Designing an antibody Fv against a helix-turn-helix regulator

A lysine on one of the target's helices is the most distinctive residue of this site: in the starting design, two aspartates, a leucine and a tyrosine of the antibody all meet it. The target is a helix-turn-helix transcriptional regulator from Bacteroidota. All structures and outcomes here are computed predictions, plausible but untested by experiment.

Target sequence: MTRTMATIGTKWKPIIIYTIGLKRRRFGQIFTLMDIISKKVLTEQLKELVEDGIVLREEYEETLPRVEYFLSEKGIELLKILNQLSLWNMKYNDPENTSTK

Starting design: VH: QVQLVESGGGVVRPGRSLRLSCAASGFDFSKFEMNWVRQAPGKGLEWVAYIYDKVNEKYYRDSVKGRFTISRDDSKNTLYLQMNSLRTEDTAVYYCARGPGGFLLGKYVGFGMSVWGLGTTVTVSS VL: DIVMTQSPLSLSVTPGEPASISCRSSQSPRDKNGYAYPDWYLQKPGHSPQLLIYLDDDRASGVPDRFSGSGSGTEYTLKISRVEAEDVGVYYCMQETHSTFTFGQGTKLEIK

Predicted structure:
């Protein structure tokens, strides 16, 4: 558990993983979607997620260079685990789901 | 109650235009990716277009690129599809479909196209 | 363009028996370490499509556990452990790439 929390244990990393989802996203898109994160914190968190192999970063050599972020296979597996946690929380906080197993 | 209701279908000649609308209710429309999916008579499902306006993302299948424009108005909870230069192969039932919406833990986080409308029929014929 | 090929295109199943539908992608939607995990949809006769399975093997809300997904790489399978009358309809796989979504051509399930 402690090692798991060292990997995803900041409040931002699970949110960044969800925000990227199954898409390729530029920094500005992630920043806009997250609303309340600072650019400095987002830069640091993305760097750590890339170093941990959860997020992949690709640079494109075009007229205007751009960088895209997307989840690795490890990142998508983690997204699925995080989704199960979210479903568990909804089970107990959504009246429509209280009658469902 | 979560609901999507499409309108604006009809019969038109090739080369003409139609605008489809999809009225959403029962959820925070502004939080969700939205799609148009069509089904030609007797055929399978075919994705048409996607929008996530918060990051100015719009994607189209190649066969409609340049002719169709997806848009949304979050203040009216309405998704749109502007279809120009219509062709006979565009004849289909058009469905509005709600894609993923989750950004934050503790809010609903959907995957896939979890909510669908009943569809509106577009017929393009001479 | 990615093509999603379903097999079989039609199934006739005795109630209570298992069914299996496969879906093959013509190429990986991601070239290196990326994946796009498929969804599965059911369209019952006269109805709009409904989501059954997302992210390869996660069931949508309200979907019975007799439905299961599996697969890897370019090959994915939907299984129904015991077919019921309410399962009739057309099943579609769908794969999201970076900027597009592609449905398979559909598999019609009928009861014998």
């Amino acid at each position: 558990m402690t090692r798991t929390m060292a990997t995803i244990g900041t409040k931002w990393k699970p949110i960044i993983i969800y925000t990227i989802g199954l898409k390729r996203r530029r920094f500005g898109q992630i920043f806009t979607l997250m609303d309340i994160i600072s650019k400095k914190v987002l830069t640091e968190q993305l760097k750590e997620l890339v170093e941990d192999g959860i997020v992949l970063r690709e640079e494109y050599e075009e007229t205007l260079p751009r960088v895209e972020y997307f989840l690795s296979e490890k990142g998508i597996e983690l997204l699925k685990i995080l989704n199960q946690l979210s479903l568990w929380n909804m089970k107990y906080n959504d009246p429509e789901n209280t009658s469902t197993k | 109650q979560v609901q999507l209701v499409e309108s604006g279908g009809g019969v038109v000649r090739p080369g003409r235009s139609l605008r489809l609308s999809c009225a959403a209710s029962g959820f925070d429309f502004s939080k969700f990716e939205m799609n148009w999916v069509r089904q030609a008579p007797g055929k399978g499902l075919e994705w048409v277009a996607y929008i996530y306006d918060k990051v100015n993302e719009k994607y189209y299948r190649d066969s409609v690129k340049g002719r169709f424009t997806i848009s949304r108005d979050d203040s009216k909870n309405t998704l749109y599809l502007q279809m120009n230069s219509l062709r006979t192969e565009d004849t289909a039932v058009y469905y509005c479909a709600r894609g993923p919406g989750g950004f934050l833990l503790g809010k609903y986080v959907g995957f896939g196209m979890s909510v669908w409308g009943l569809g509106t029929t577009v017929t393009v014929s001479s | 363009d990615i093509v999603m090929t379903q097999s079989p295109l039609s199934l006739s199943v005795t109630p209570g028996e298992p069914a299996s539908i496969s879906c093959r992608s013509s190429q990986s939607p991601r070239d290196k370490n990326g994946y796009a995990y498929p969804d599965w949809y059911l369209q019952k006769p006269g109805h709009s499509p409904q989501l059954l399975i997302y992210l390869d093997d996660d069931r949508a809300s309200g979907v019975p556990d007799r439905f299961s997904g599996s697969g890897s790489g370019t090959e994915y399978t939907l299984k129904i452990s015991r077919v019921e009358a309410e399962d009739v309809g057309v099943y579609y796989c769908m794969q999201e790439t970076h900027s597009t979504f592609t449905f398979g051509q559909g598999t019609k399930l009928e009861i014998k």

Binder residues are marked VH or VL, and unmarked residues belong to the target. Numbering runs sequentially along each chain and follows no antibody scheme. Each trial modifies the current lead, initially the starting design.

Trial 1 changes VL Asn33 to Ser and VL Leu55 to Tyr. Think of the pair as a large downgrade to predicted binding. VL Leu55, in CDR-L2, rests against Leu22 and Lys80 and makes a backbone hydrogen bond to that lysine, while VL Asn33 has no lasting contact. The variant cannot be placed reliably, so crowding by the tyrosine is only a guess.

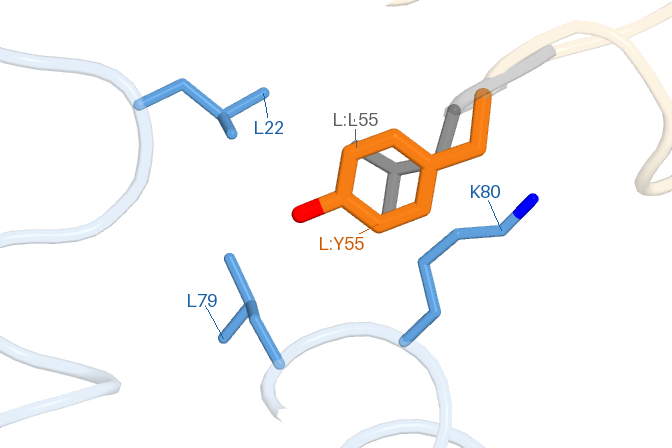
VL Leu55 to Tyr beside Leu22, Leu79 and Lys80, with the old side chain gray, the new one orange and target residues blue. These views use one predicted model apiece and draw its polar contacts as dashes; the discussion ignores those that don't recur across predictions.

Trial 2 changes VH Tyr50 to Val and VL Tyr37 to Lys. With these replacements, the binder's modelled hold loosens. The short valine loses the ring's contact with Lys23. In CDR-L1, the lysine trades packing against Ile76 and Lys80 for a salt bridge to Glu73. Elsewhere, a salt bridge to Arg25 and a hydrogen bond to Asn83 disappear, and the new charge pair apparently cannot cover the losses.

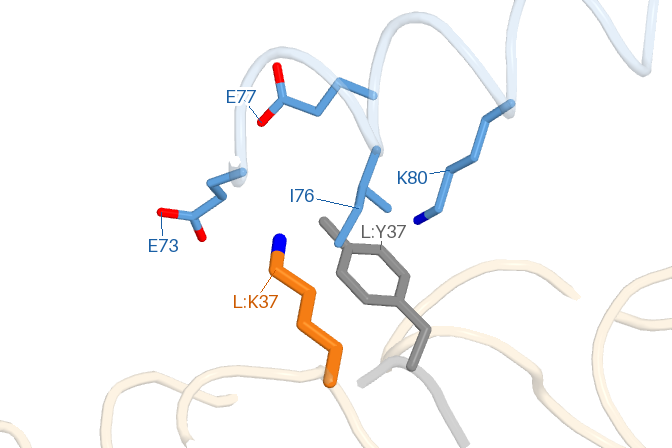
VL Tyr37 to Lys, with Glu73, Ile76, Glu77 and Lys80.

Trial 3 changes VH Tyr52 to Ile, VH Glu57 to His and VH Gly106 to Thr. The bottom line is poorer predicted binding. In the current lead's CDR-H2, VH Tyr52 lies against Leu33, and VH Glu57 pairs with Arg25 and hydrogen-bonds to Gln29. VH Gly106 only grazes Asn89. Losing the acid may matter, but the variant has no dependable structure to confirm it.

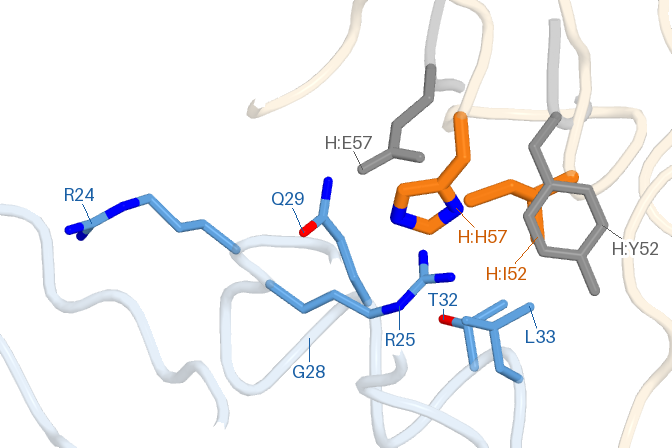
VH Glu57 to His and VH Tyr52 to Ile, with Arg25, Gln29 and Leu33.

Trial 4 changes VH Phe103 to Met and VL Lys32 to Ser. The binder is expected to be neither tighter nor looser. In CDR-H3, methionine brushes Ile15, Tyr18 and Leu33 much as phenylalanine does, and the serine gives up only a faint contact with Glu58. Neither replacement is kept.

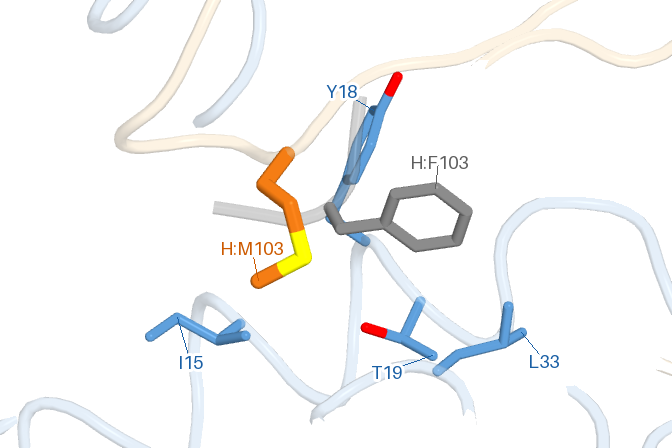
VH Phe103 to Met, with Ile15, Tyr18, Thr19 and Leu33.

Trial 5 changes VH Tyr50 to Asp, VL Tyr35 to Arg and VL Phe101 to Asp. This variant is predicted to bind about the same and is set aside. The binder shifts on the target. VL Asp101 gains a salt bridge to Lys23, but VL Glu96 loses its own, and VH Asp50 scarcely reaches that lysine. VL Arg35 makes a backbone hydrogen bond to Glu73 in place of ring packing. Gains and losses seem to cancel.

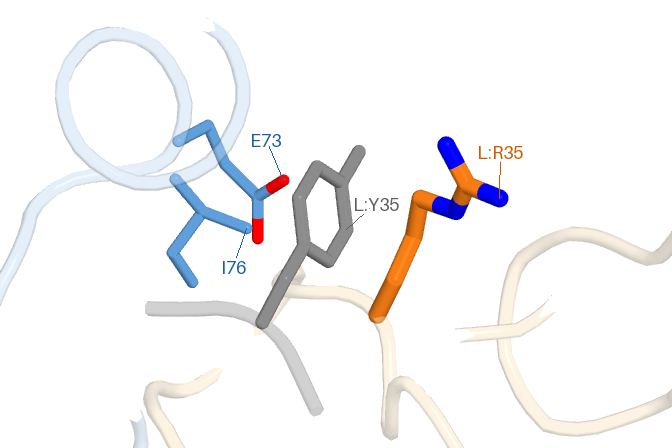
VL Tyr35 to Arg, with Glu73 and Ile76.

Trial 6 changes VH Val55 to Met, VH Phe111 to Met and VL Leu55 to Asp. The computed effect on binding is strongly unfavorable. Three nonpolar contacts change at once: VH Val55 with Gln29 and Leu33, VH Phe111 with Leu79 and Asn83, and VL Leu55 with Leu22 and Lys80. No trustworthy complex emerges, and the blame cannot be divided.

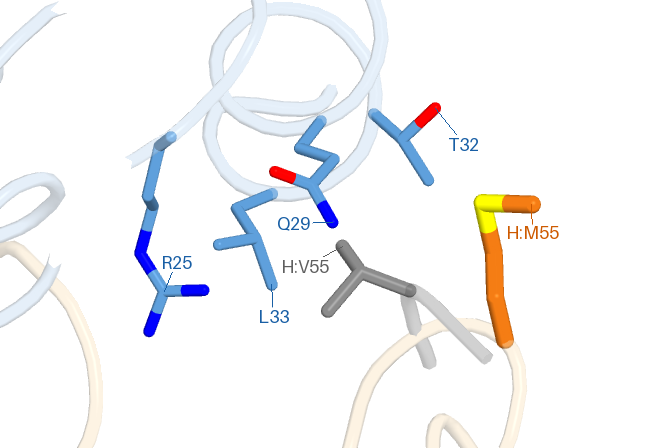
VH Val55 to Met, overlaid on the earlier design's pose, with Arg25, Gln29, Thr32 and Leu33.

Trial 7 changes VH Phe111 to Tyr, VL Tyr35 to Glu and VL Tyr37 to Phe. Think of the set as neutral for predicted binding, so the current lead stays. VH Tyr111 keeps Leu79, reaches Gly21 and Leu22, and hydrogen-bonds to the backbone of Tyr18. VL Phe37 retains Ile76 and Lys80. VL Glu35, however, puts a negative charge beside Glu73, which may offset any gain.

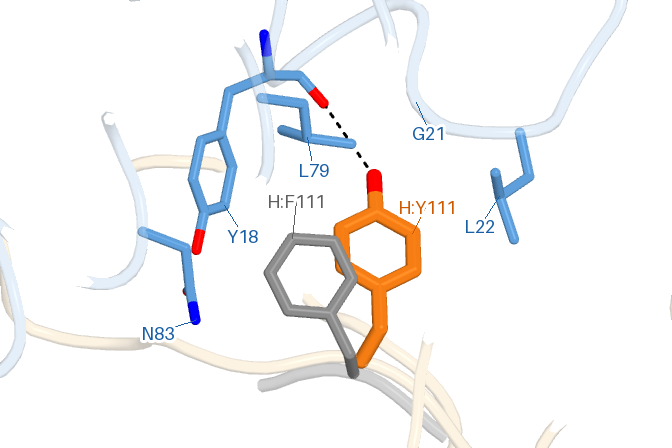
VH Phe111 to Tyr, with Tyr18, Gly21, Leu22, Leu79 and Asn83.

Trial 8 changes VH Tyr52 to Phe and VH Phe103 to Asp. The modelled hold on the target is essentially unchanged, and neither replacement is kept. VH Phe52 still covers Leu33, suggesting that the hydroxyl is dispensable. VH Asp103 loses only glancing contacts.

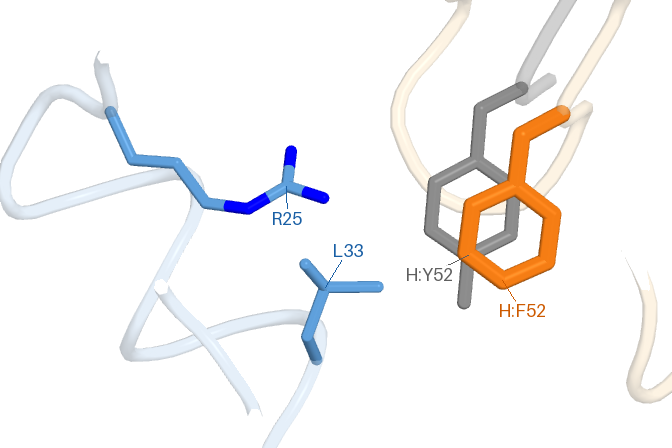
VH Tyr52 to Phe, with Arg25 and Leu33.

Trial 9 changes VH Phe103 to Thr, VH Gly106 to Arg and VH Val109 to Thr. On balance, predicted binding is unaffected, and the current lead stays. VH Thr103 finds no stable partner, VH Arg106 skims Met90, and VH Thr109 exchanges packing against Tyr18 for a light touch on Asn83. This stretch of CDR-H3 appears tolerant.

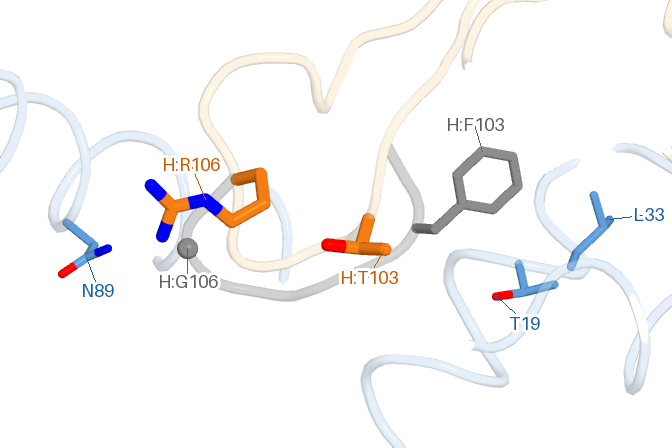
VH Phe103 to Thr and VH Gly106 to Arg, with Thr19, Leu33 and Asn89.

Trial 10 changes VH Val55 to Met, VL Tyr35 to Val and VL Asp58 to Trp. The binder is expected to be far looser than the current lead. Tryptophan cannot reproduce the salt bridge from VL Asp58 to Lys80, and the other replacements alter side chains that meet Gln29, Leu33 and Glu73. With the variant's placement uncertain, any of them could contribute.

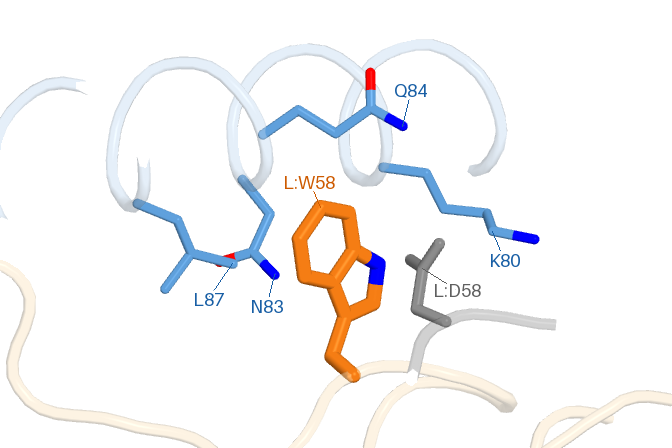
VL Asp58 to Trp, with Lys80, Asn83, Gln84 and Leu87.

Trial 11 changes VH Tyr50 to Glu, VH Glu57 to Tyr and VL Tyr54 to Asn. This variant is predicted to bind far worse. It removes the ring beside Lys23, the acid paired with Arg25 and the framework tyrosine that hydrogen-bonds to Asn83. Its new contacts are uncertain, but a second setback involving VH Glu57 suggests that its charge matters.

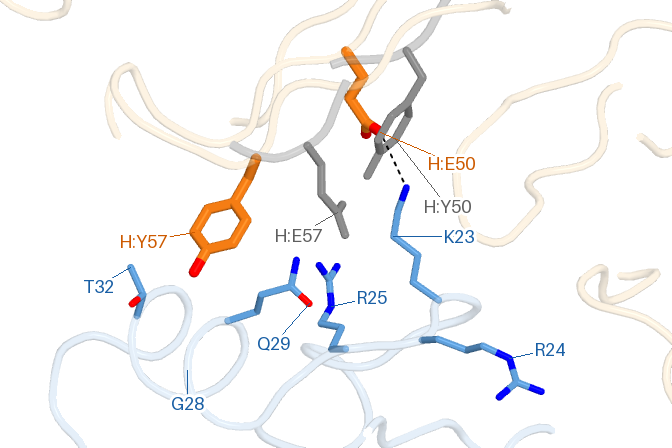
VH Glu57 to Tyr and VH Tyr50 to Glu, with Lys23, Arg25 and Gln29.

Trial 12 changes VH Val109 to Ile and VL Leu55 to Glu. The computed effect on binding is strongly unfavorable, and no reliable arrangement emerges. Isoleucine is a mild change beside Tyr18, so suspicion falls on the glutamate. Although Lys80 is positive, its hydrocarbon stem and Leu22 offer a nonpolar surface, where burying an acid could be costly.

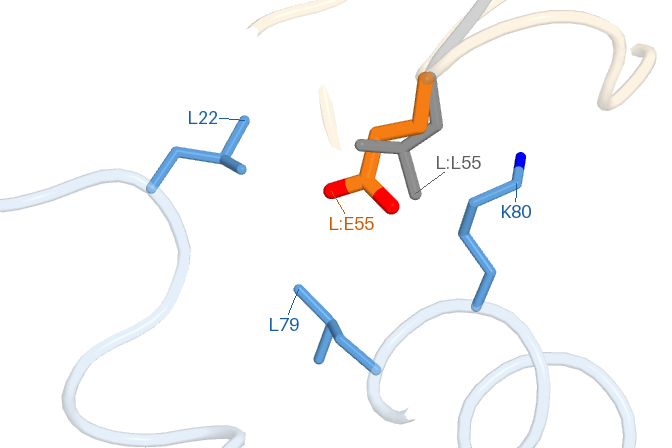
VL Leu55 to Glu, overlaid on the earlier design's pose, with Leu22, Leu79 and Lys80.

Trial 13 changes VH Tyr52 to Arg, VL Tyr37 to Leu and VL Leu55 to Ile. Think of these as a downgrade to predicted binding. One ring is removed from Leu33 and another from Ile76 and Lys80, while isoleucine alters the branching beside Leu22. Poorer fit is plausible, though the variant's contacts cannot be assigned.

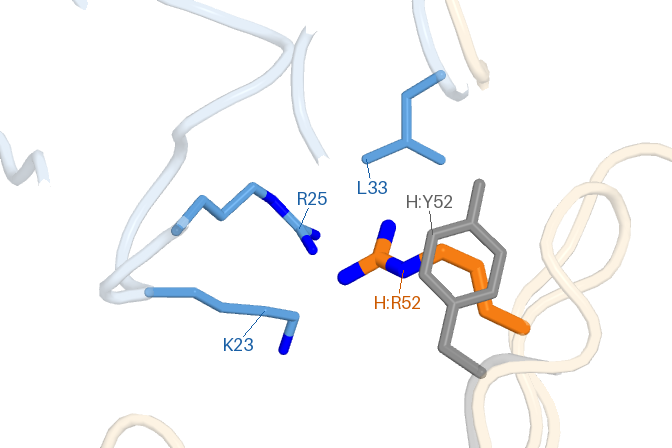
VH Tyr52 to Arg, with Lys23, Arg25 and Leu33.

Trial 14 changes VH Gly102 to Leu, VL Arg30 to Lys and VL Asp31 to Tyr. With these, the modelled hold tightens, and the variant becomes the current lead. None of the old residues has a lasting contact. Now VH Leu102 reaches Leu33, and VL Tyr31 lies against Leu56 and Phe70 with a backbone hydrogen bond to Arg24. VL Lys30 remains unengaged. The added nonpolar packing probably helps, though no replacement is isolated.

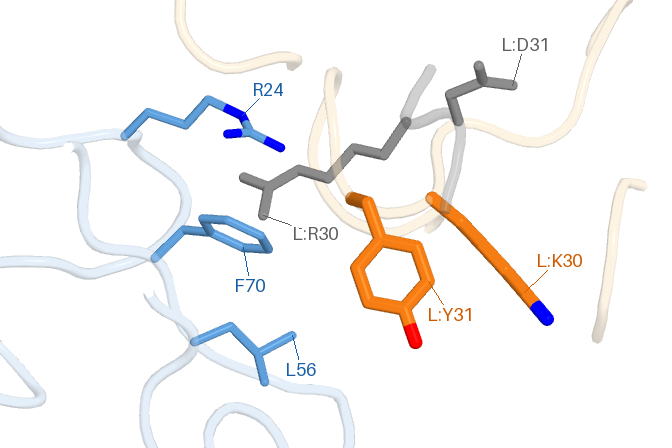
VL Asp31 to Tyr and VL Arg30 to Lys, with the old binder overlaid on the new pose, beside Arg24, Leu56 and Phe70.

Trial 15 changes VH Tyr50 to Leu, VH Tyr52 to Trp and VL Leu55 to Phe. The bottom line is poorer predicted binding. VH Leu50 loses a marginal touch on Lys23, VH Trp52 keeps Leu33, and VL Phe55 adds Ile76 and Leu79 to the leucine's partners. These contacts do not explain the decline.

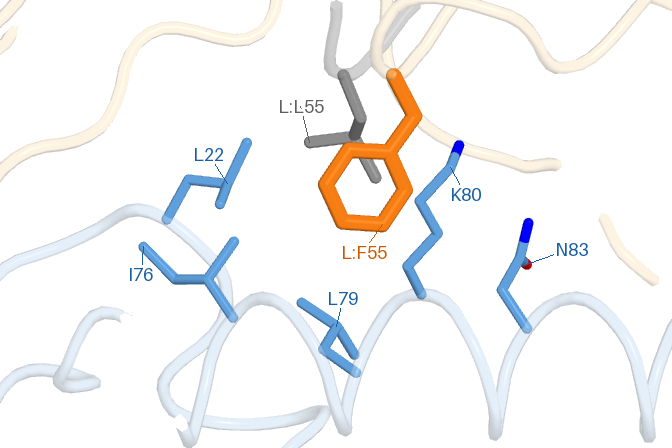
VL Leu55 to Phe, with Leu22, Ile76, Leu79 and Lys80.

Trial 16 changes VH Phe103 to Glu, VH Lys107 to Ala and VL Lys30 back to Arg. The binder is expected to be tighter and becomes the current lead. VL Arg30 now rests on Ile76 and makes a backbone hydrogen bond to Arg24. VH Ala107 makes one to Ser86, which the lysine only grazes. These gains seem to outweigh the packing lost between VH Phe103 and Tyr18 and between VH Leu102 and Leu33. The same arginine is idle in the starting design, so its role may depend on its neighbors.

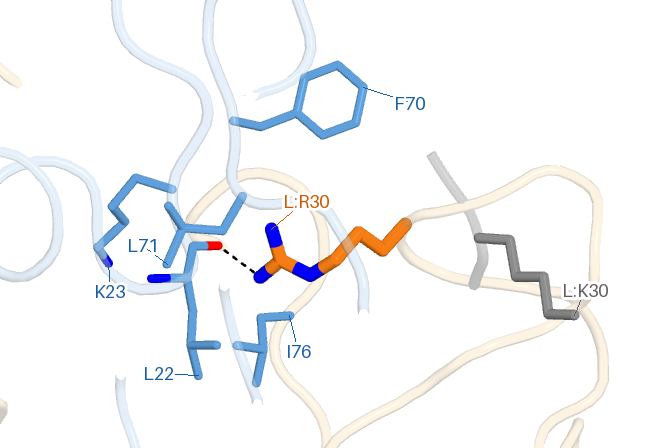
VL Lys30 to Arg, with Leu22, Lys23, Phe70, Leu71 and Ile76.

Trial 17 changes VH Asp28 to Thr and VL Tyr35 to Arg. This variant is predicted to bind better, and both replacements are kept. VL Arg35 preserves the packing against Glu73 and adds salt bridges to Glu73 and Glu77, while VH position 28 has no stable contact either way. Charge pairing is the likeliest explanation, but context seems to matter: the same arginine forms neither bridge in the neutral trial 5.

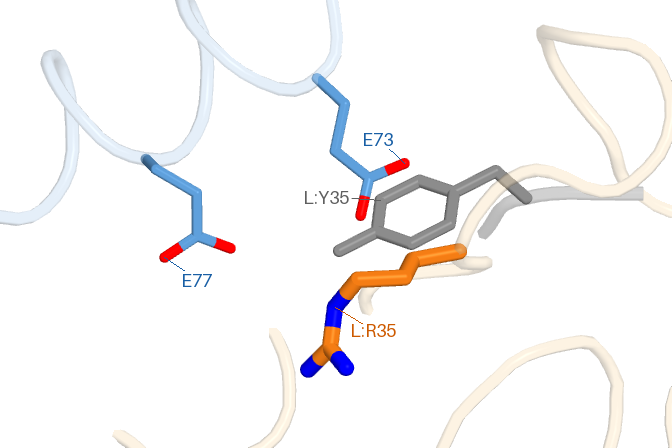
VL Tyr35 to Arg, with Glu73 and Glu77.

The design from trial 17 is the best overall, with a confidently modelled interface and far better predicted binding than the start. It carries VH Asp28 to Thr, VH Gly102 to Leu, VH Phe103 to Glu, VH Lys107 to Ala, VL Asp31 to Tyr and VL Tyr35 to Arg.

Final design: VH: QVQLVESGGGVVRPGRSLRLSCAASGFTFSKFEMNWVRQAPGKGLEWVAYIYDKVNEKYYRDSVKGRFTISRDDSKNTLYLQMNSLRTEDTAVYYCARGPGLELLGAYVGFGMSVWGLGTTVTVSS VL: DIVMTQSPLSLSVTPGEPASISCRSSQSPRYKNGRAYPDWYLQKPGHSPQLLIYLDDDRASGVPDRFSGSGSGTEYTLKISRVEAEDVGVYYCMQETHSTFTFGQGTKLEIK

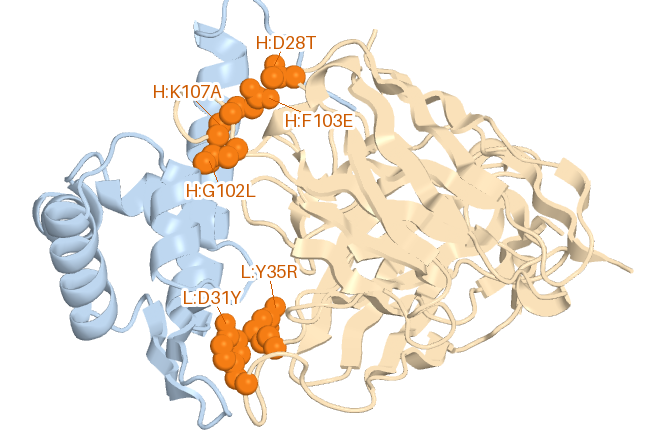
The whole final complex, with the target pale blue, the binder pale orange and side chains that differ from the start as orange spheres.

For this target, the predictions favor matching charge patch by patch. Acids serve the basic residues: VL Asp57 and VL Asp58 at Lys80, VH Glu33 and VL Glu96 at Lys23, and VH Glu33 and VH Glu57 at Arg25. The acidic Glu73 and Glu77 suit a long, positive side chain such as VL Arg35.

Around those charges, the predictions favor aliphatic and aromatic packing. VL Leu55 meets Leu22 and Lys80, VH Val55 and a ring at VH position 52 cover Leu33, and a ring at VL position 37 joins VL Arg30 on Ile76. VH Leu102, VH Tyr108 and VH Phe111 gather on Tyr18, VL Tyr31 extends the interface to Phe70, and VL Tyr54 supplies a hydrogen bond to Asn83. VH position 103 accepts varied side chains.

The predictions argue most consistently against replacing VL Leu55, since every variant that does so fares worse, whether the substitute is acidic, aromatic or isoleucine. They also disfavor removing VH Glu57 or VL Asp58, putting methionine at VH position 55, and losing the ring at VH position 52 or VL position 37. Each warning is an inference from replacements made in combination.